Fitting an antibody to a DUF1491 family protein

The antibody fragment in this study covers a mixed surface on a DUF1491 family protein from Rhodobacterales. Strands and a neighboring helix form a largely hydrophobic patch, while nearby loops present an exposed phenylalanine and charged side chains. All structures and binding effects here are computed rather than measured, so they may be mistaken.

The target sequence: MNVRITTEFWISAYRKRLQLLEIPAFVVKKGDDTAGSILIKLNRLDGNAELFHRTLNENFDREWTLFSAASETEIDNTITQQLKFDADLWVLEVEDKNGRHLLDDKSLNA

The starting antibody: VH: EVQLQQSGAELVKPGASVKLSCKASGYFFLFDAMHWVKQRPGRGLEWIGRIQLHNGKTKYNLKFKSKATLTVDKPSSTAYMQLSSLTSEDSAVYYCAREHNSDKRPFDYWGQGTTLTVSS VL: QAVVTQESALTTSPGETVTLTCRSSTGAITDKNIVNWVQEKPRHLFTGLIGGDNYRIPGVPARFSGSLIGNKAALTITGAQTEDEAIYFCALLTKKQIVFGGGTKLTVL

In silico complex, binder last:
């Protein structure tokens, strides 16, 4: 018996949470609906961005981890490199000057 | 195509140290973690530890915490494991194995293994 | 200290369905656990088959599936092929470490 949240369902729930706070979020690349990996680009709208990915923490639970904070151009280059090698990858862009990405909301990670 | 190329066989004396390497190609190395695994005949597989490649954070099996040191060289896309104070119990085949950026793909790709022989 | 136990050997025939199991000495394996399945073929050729949440790793044939059966994790090969003859390991991710089972040698005759 395999009851689990698909990647597509997680993406939908995440986007709805952002929408409720009027934070724009865009699917830049659609990946595998069931088990695709996810990159979240937070665009600060000042030429800088932050890139988040999900890793296993010290207890082997999923957590969102900041991979890099850099210029938007550098972040976009990193995304482009990963897309060459992972066709299952989802990429979302979240736009907020105040950095509200909501990835620290535990209800999204449960 | 994802490839993990490990360093060649090592023959070393007890008490020495050795540094094994695992060079990654065919993917964006830094999003992932790397695991190290020991295989001895009749003893199965033992997990040694894990290193998160972009930040160097490690977690070790307690059994190996004073034996193994995991590091990464980001420019060369190479993970390393140093084994210290070698004894005959360290003779084994050692593998690196990729954890691809989620709990859904731990151990998806493995290196070919490095044979270590500790002999007097 | 957890011990993960697998059948030491199983024999099947081409086209048959075979199920390998994986159990933990510390308790039931549930959907809260992360279990992986790995195949070892001759000359130390290891490949991942099944990841967390019974996810079949891309490129792995559809005849391989993971599941929970009672208190155990299971790997099922539906319609075994002669090339499936190999050693199969499960790995249980605990809060402290990763524990491998002893491996199951599958023979396909």
């Amino acid at each position: 018996m395999n009851v689990r949240i698909t990647t597509e369902f997680w993406i939908s729930a995440y986007r709805k949470r952002l929408q409720l706070l009027e934070i724009p979020a865009f699917v830049v690349k659609k990946g595998d609906d069931t088990a695709g990996s996810i990159l979240i680009k937070l665009n600060r709208l000042d030429g800088n961005a932050e890139l988040f990915h999900r890793t296993l923490n010290e207890n082997f639970d999923r957590e969102w981890t900041l991979f890099s904070a850099a210029s938007e151009t550098e972040i976009d280059n990193t995304i482009t490199q990963q897309l060459k090698f992972d066709a299952d990858l989802w990429v979302l862009e979240v736009e907020d000057k105040n950095g509200r990405h909501l990835l620290d909301d535990k209800s999204l990670n449960a | 195509e994802v490839q993990l190329q490990q360093s060649g066989a090592e023959l070393v004396k007890p008490g020495a140290s050795v540094k094994l390497s695992c060079k990654a190609s065919g993917y964006f190395f830094l999003f992932d973690a790397m695991h190290w695994v020991k295989q001895r005949p009749g003893r199965g597989l033992e997990w040694i530890g894990r290193i998160q490649l972009h930040n160097g954070k490690t977690k070790y099996n307690l059994k190996f915490k004073s034996k193994a040191t995991l590091t990464v060289d980001k420019p060369s896309s190479t993970a390393y494991m140093q084994l210290s104070s070698l004894t005959s119990e360290d003779s084994a085949v050692y593998y690196c194995a990729r954890e691809h950026n989620s709990d859904k793909r731990p151990f998806d790709y493995w290196g070919q293994g490095t044979t270590l022989t500790v002999s007097s | 200290q957890a011990v993960v136990t697998q059948e030491s050997a199983l024999t099947t025939s081409p086209g048959e369905t075979v199920t390998l199991t994986c159990r933990s000495s510390t308790g039931a394996i549930t959907d809260k656990n992360i279990v992986n399945w790995v195949q070892e073929k001759p000359r130390h050729l290891f490949t991942g088959l099944i990841g967390g949440d019974n996810y079949r790793i891309p490129g792995v044939p559809a005849r391989f599936s993971g599941s929970l059966i009672g208190n155990k994790a299971a790997l099922t090969i539906t319609g075994a092929q002669t090339e499936d003859e190999a050693i199969y390991f499960c790995a249980l991710l605990t809060k402290k470490q990763i524990v491998f089972g002893g491996g199951t040698k599958l023979t396909v005759l």

Antibody residues are marked heavy or light, and numbering runs sequentially along each chain. At the start, heavy CDR1 covers the hydrophobic patch, both chains surround target F60, and heavy CDR3 reaches toward target R62, D86 and D88.

1. What does heavy Q52P do in CDR2? Predicted affinity is about the same, and the swap is not kept. The glutamine rests against target T55, whereas proline finds no lasting partner, suggesting that this contact is dispensable.

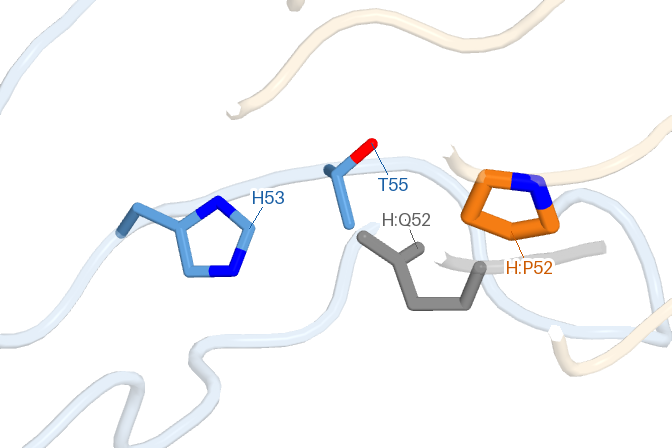
Heavy Q52P, with the old side chain in gray, the new one in orange, and target H53 and T55 in blue. Dashes in these pictures mark polar contacts in a single prediction; the discussion ignores those that don't recur across predictions.

2. How does heavy L30N + N101T fare? The pair is computed to be neutral and is set aside. In CDR1, asparagine only grazes target F67, which leucine lies against. In CDR3, threonine preserves the hydrogen bond to target H53, which may help explain the tolerance.

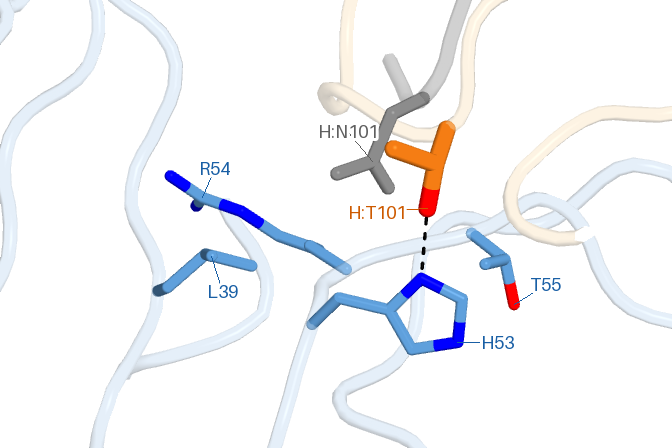
Heavy N101T with target L39, H53, R54 and T55.

3. What happens with light T94I? Predicted affinity hardly moves, so threonine stays. This CDR3 residue only brushes target N59 and F60, and isoleucine makes no consistent contact. The added hydrophobic surface apparently has nothing to cover.

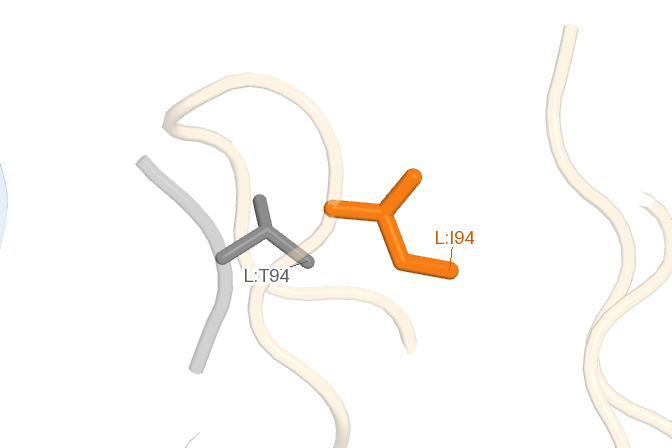
A close-up of light T94I.

4. Does light I34L change anything? The computed effect is negligible, and the starting design stands. This CDR1 side chain trades a glancing contact with target F60 for an equally faint one with target L56, as might be expected at the edge of an interface.

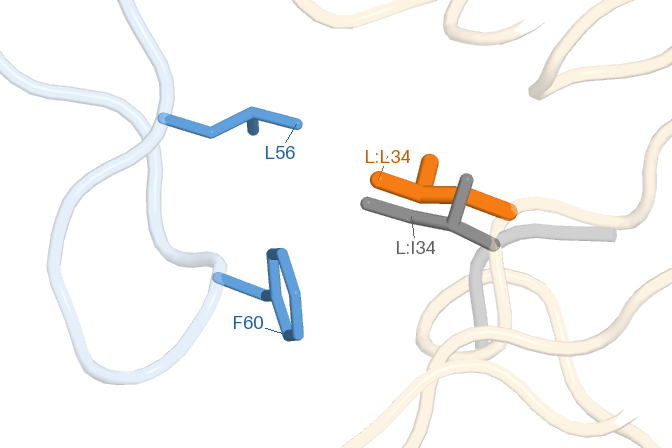
Light I34L with target L56 and F60.

5. What comes of heavy F28I in CDR1? Predicted affinity stays level, and the swap is dropped. Phenylalanine lies across target F67, T78, Q81 and Q82, while isoleucine meets target F85 instead. New contacts elsewhere, including heavy L30 against target Q82, may compensate for the missing ring.

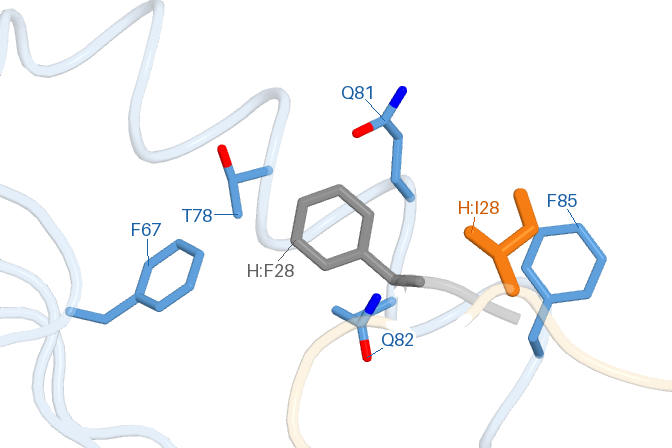
Heavy F28I with target F67, T78, Q81, Q82 and F85.

6. What about heavy Y27K + light I98M? Predicted affinity is far lower, and neither swap is kept. The tyrosine originally leans on target F85, and the isoleucine on target F60. The variant cannot be placed reliably on the target. Disturbed packing against these rings is a plausible cause, but neither swap can be singled out.

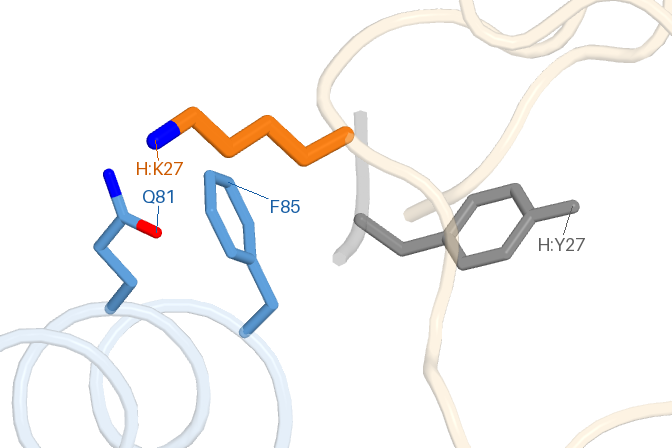
Heavy Y27K, laid onto the earlier design's pose, with target Q81 and F85.

7. How does the interface respond to heavy F31D + R50T? The pair is computed to be strongly unfavorable and is discarded. Heavy F31 nestles among target L39, L51, H53, F67, T78 and Q82, while heavy R50 hydrogen bonds to the backbone of target L56. The variant has no dependable bound structure. Burying aspartate among oily side chains is probably costly, though losing the arginine may also matter.

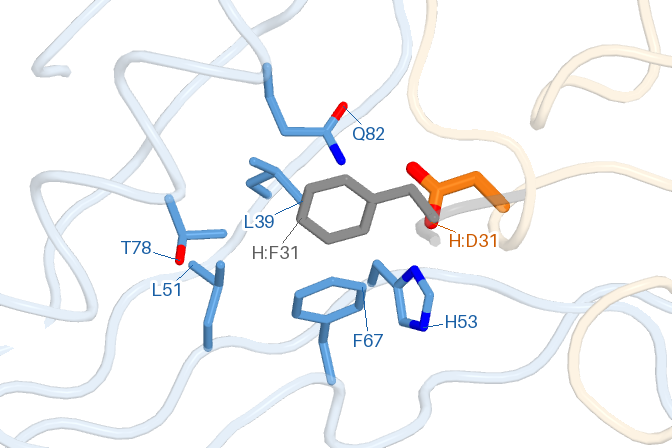
Heavy F31D with target L39, L51, H53, F67, T78 and Q82.

8. What is the effect of heavy H100W in CDR3? Predicted affinity is lower, so histidine remains. Tryptophan keeps the hydrogen bond to target D86 and adds packing there, but heavy F31 loses target T78, heavy E99 loses target L56, and heavy R105 loses its salt bridge to target D88. The larger ring may unsettle its surroundings.

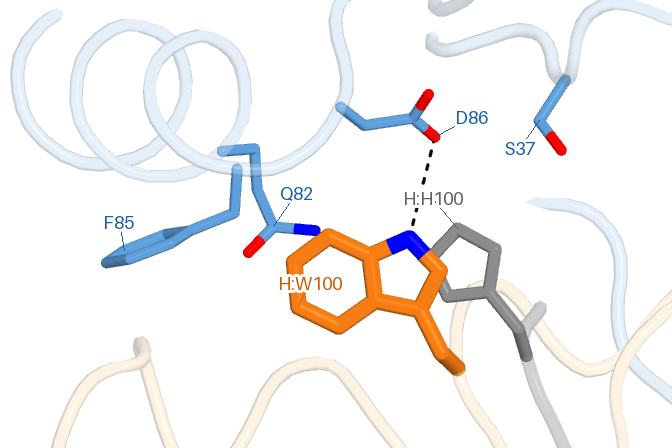
Heavy H100W with target S37, Q82, F85 and D86.

9. Where does heavy R105P lead? Predicted affinity is higher, making this the best design so far. Proline gives up the salt bridge to target D88 and has no stable contact of its own. However, heavy N101 gains packing against target S37 and a hydrogen bond to target Q82, and heavy F28 reaches target F85. Proline restricts the backbone, so it may hold CDR3 in a more suitable shape.

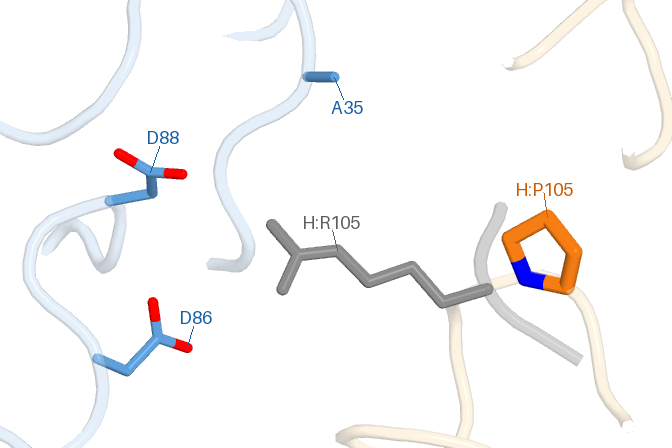
Heavy R105P with target A35, D86 and D88.

10. What does the added hydroxyl of heavy F31Y do? It is computed to be highly unfavorable, and phenylalanine stays. No trustworthy placement emerges for the variant, but the original ring sits against target L39, L51 and F67, among others. That pocket probably lacks either the room or a suitable partner for a polar tip.

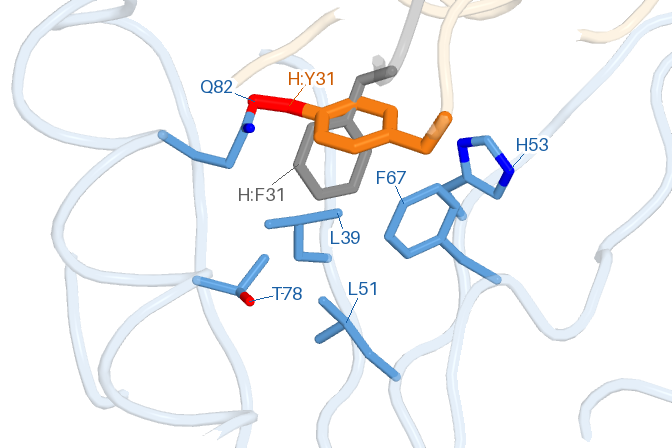
Heavy F31Y with target L39, L51, H53, F67, T78 and Q82.

11. How does heavy E99T turn out? Predicted affinity is much lower, and the swap is rejected. In the best design so far, this glutamate only skims target L56, and the variant's binding position is uncertain. The contacts do not explain so large a loss; a role in supporting CDR3 is one possibility.

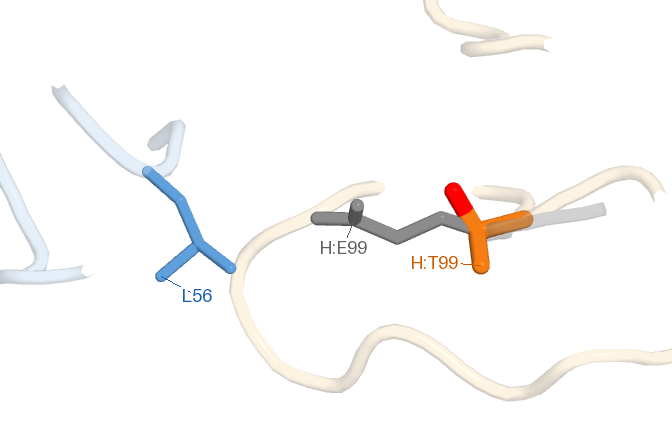
Heavy E99T with target L56.

12. What follows from heavy D103Q? Predicted affinity is essentially unchanged, so aspartate is retained. Aspartate hydrogen bonds to target S37 and lies against target R54. Glutamine instead hydrogen bonds to target R54 and the backbones of target I5 and A110, and touches target T7 and A35. Meanwhile heavy Y27 and F28 lose target F85, perhaps canceling the gains.

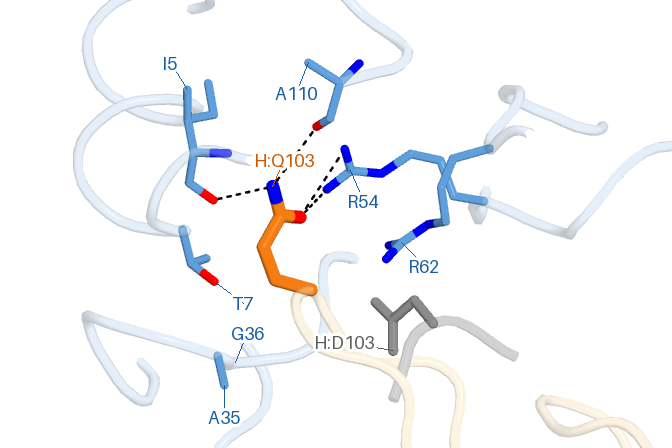
Heavy D103Q, with the old binder laid onto the new pose, beside target I5, T7, A35, R54, R62 and A110.

13. And what of heavy D103E? This swap is computed to be favorable and joins heavy R105P in the best design so far. Glutamate keeps the hydrogen bond from its backbone to target R62 and forms salt bridges with target R54 and R62. Aspartate has the charge and glutamine the length, so the benefit seems to require both.

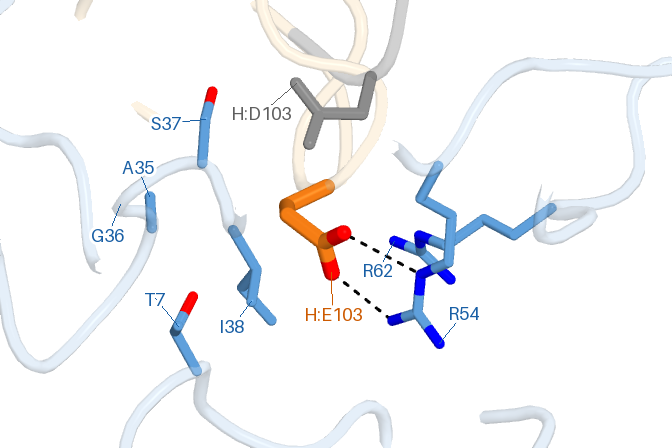
Heavy D103E, with the old binder laid onto the new pose, beside target S37, I38, R54 and R62.

14. What does heavy K104R + P106N do? Predicted affinity is higher, and both swaps carry forward. Lysine touches target A35, whereas arginine lies along target R4 and hydrogen bonds to the backbone of target I5, despite the nearby positive charges of target R4 and R62. Heavy position 106 has no persistent contact before or after, but could influence loop shape. Either swap, or both, may be responsible.

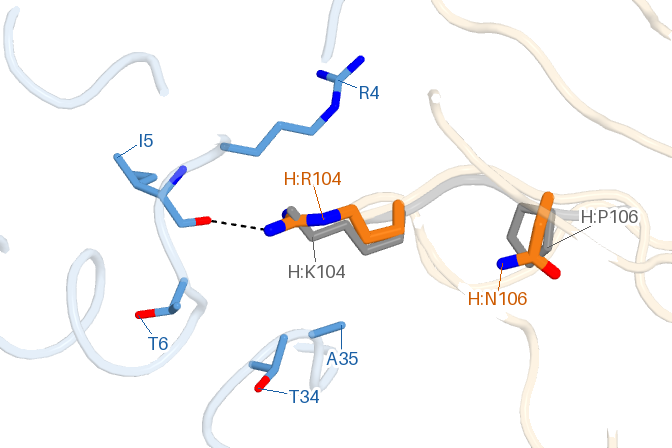
Heavy K104R + P106N with target R4, I5, T6, T34 and A35.

15. How does heavy R104K + P105R compare? Predicted affinity is far lower, and the pair is not adopted. Lysine settles against target T34 and A35, giving up target R4 and I5. Arginine touches target L56 much as proline does by now, but heavy E99, S102 and E103 all lose packing contacts. A change in loop shape would fit trial 9, although these swaps are not separated here.

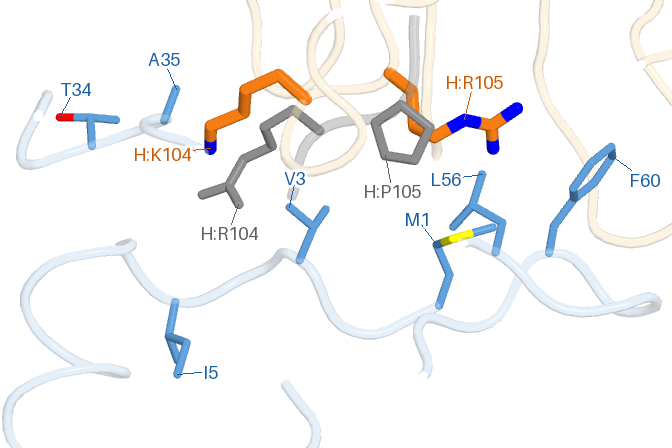
Heavy R104K + P105R with target I5, T34, A35, L56 and F60.

The best design overall comes from trial 14 and carries heavy D103E + K104R + R105P + P106N. Its predicted affinity is far higher than the starting antibody's, and its interface is modelled with confidence.

Its sequence: VH: EVQLQQSGAELVKPGASVKLSCKASGYFFLFDAMHWVKQRPGRGLEWIGRIQLHNGKTKYNLKFKSKATLTVDKPSSTAYMQLSSLTSEDSAVYYCAREHNSERPNFDYWGQGTTLTVSS VL: QAVVTQESALTTSPGETVTLTCRSSTGAITDKNIVNWVQEKPRHLFTGLIGGDNYRIPGVPARFSGSLIGNKAALTITGAQTEDEAIYFCALLTKKQIVFGGGTKLTVL

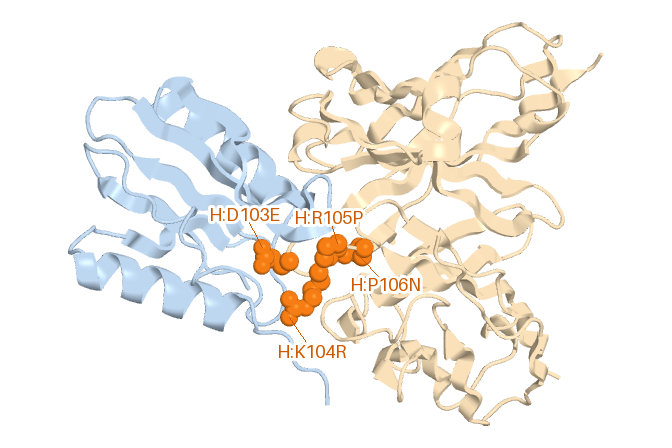
The final complex, with the target in pale blue, the antibody in pale orange, and side chains that differ from the start as orange spheres.

For this target, the predictions favor phenylalanine at heavy 31, seated against target L39, L51 and F67. In heavy CDR3, they favor a long acidic side chain at 103 to reach target R54 and R62, proline at 105, and arginine at 104 together with asparagine at 106. The favored design also keeps heavy Y27 on target F85, and surrounds target F60 with heavy W47, R50 and K59 and light L93 and I98.

The predictions argue against added polarity at heavy 31, threonine in place of heavy E99, and a bulky tryptophan at heavy 100. Heavy 28 and 52 and light 34 and 94 tolerate the swaps tried, without gain. The computed improvements all come from swaps in heavy CDR3, with the hydrophobic anchor in heavy CDR1 left intact.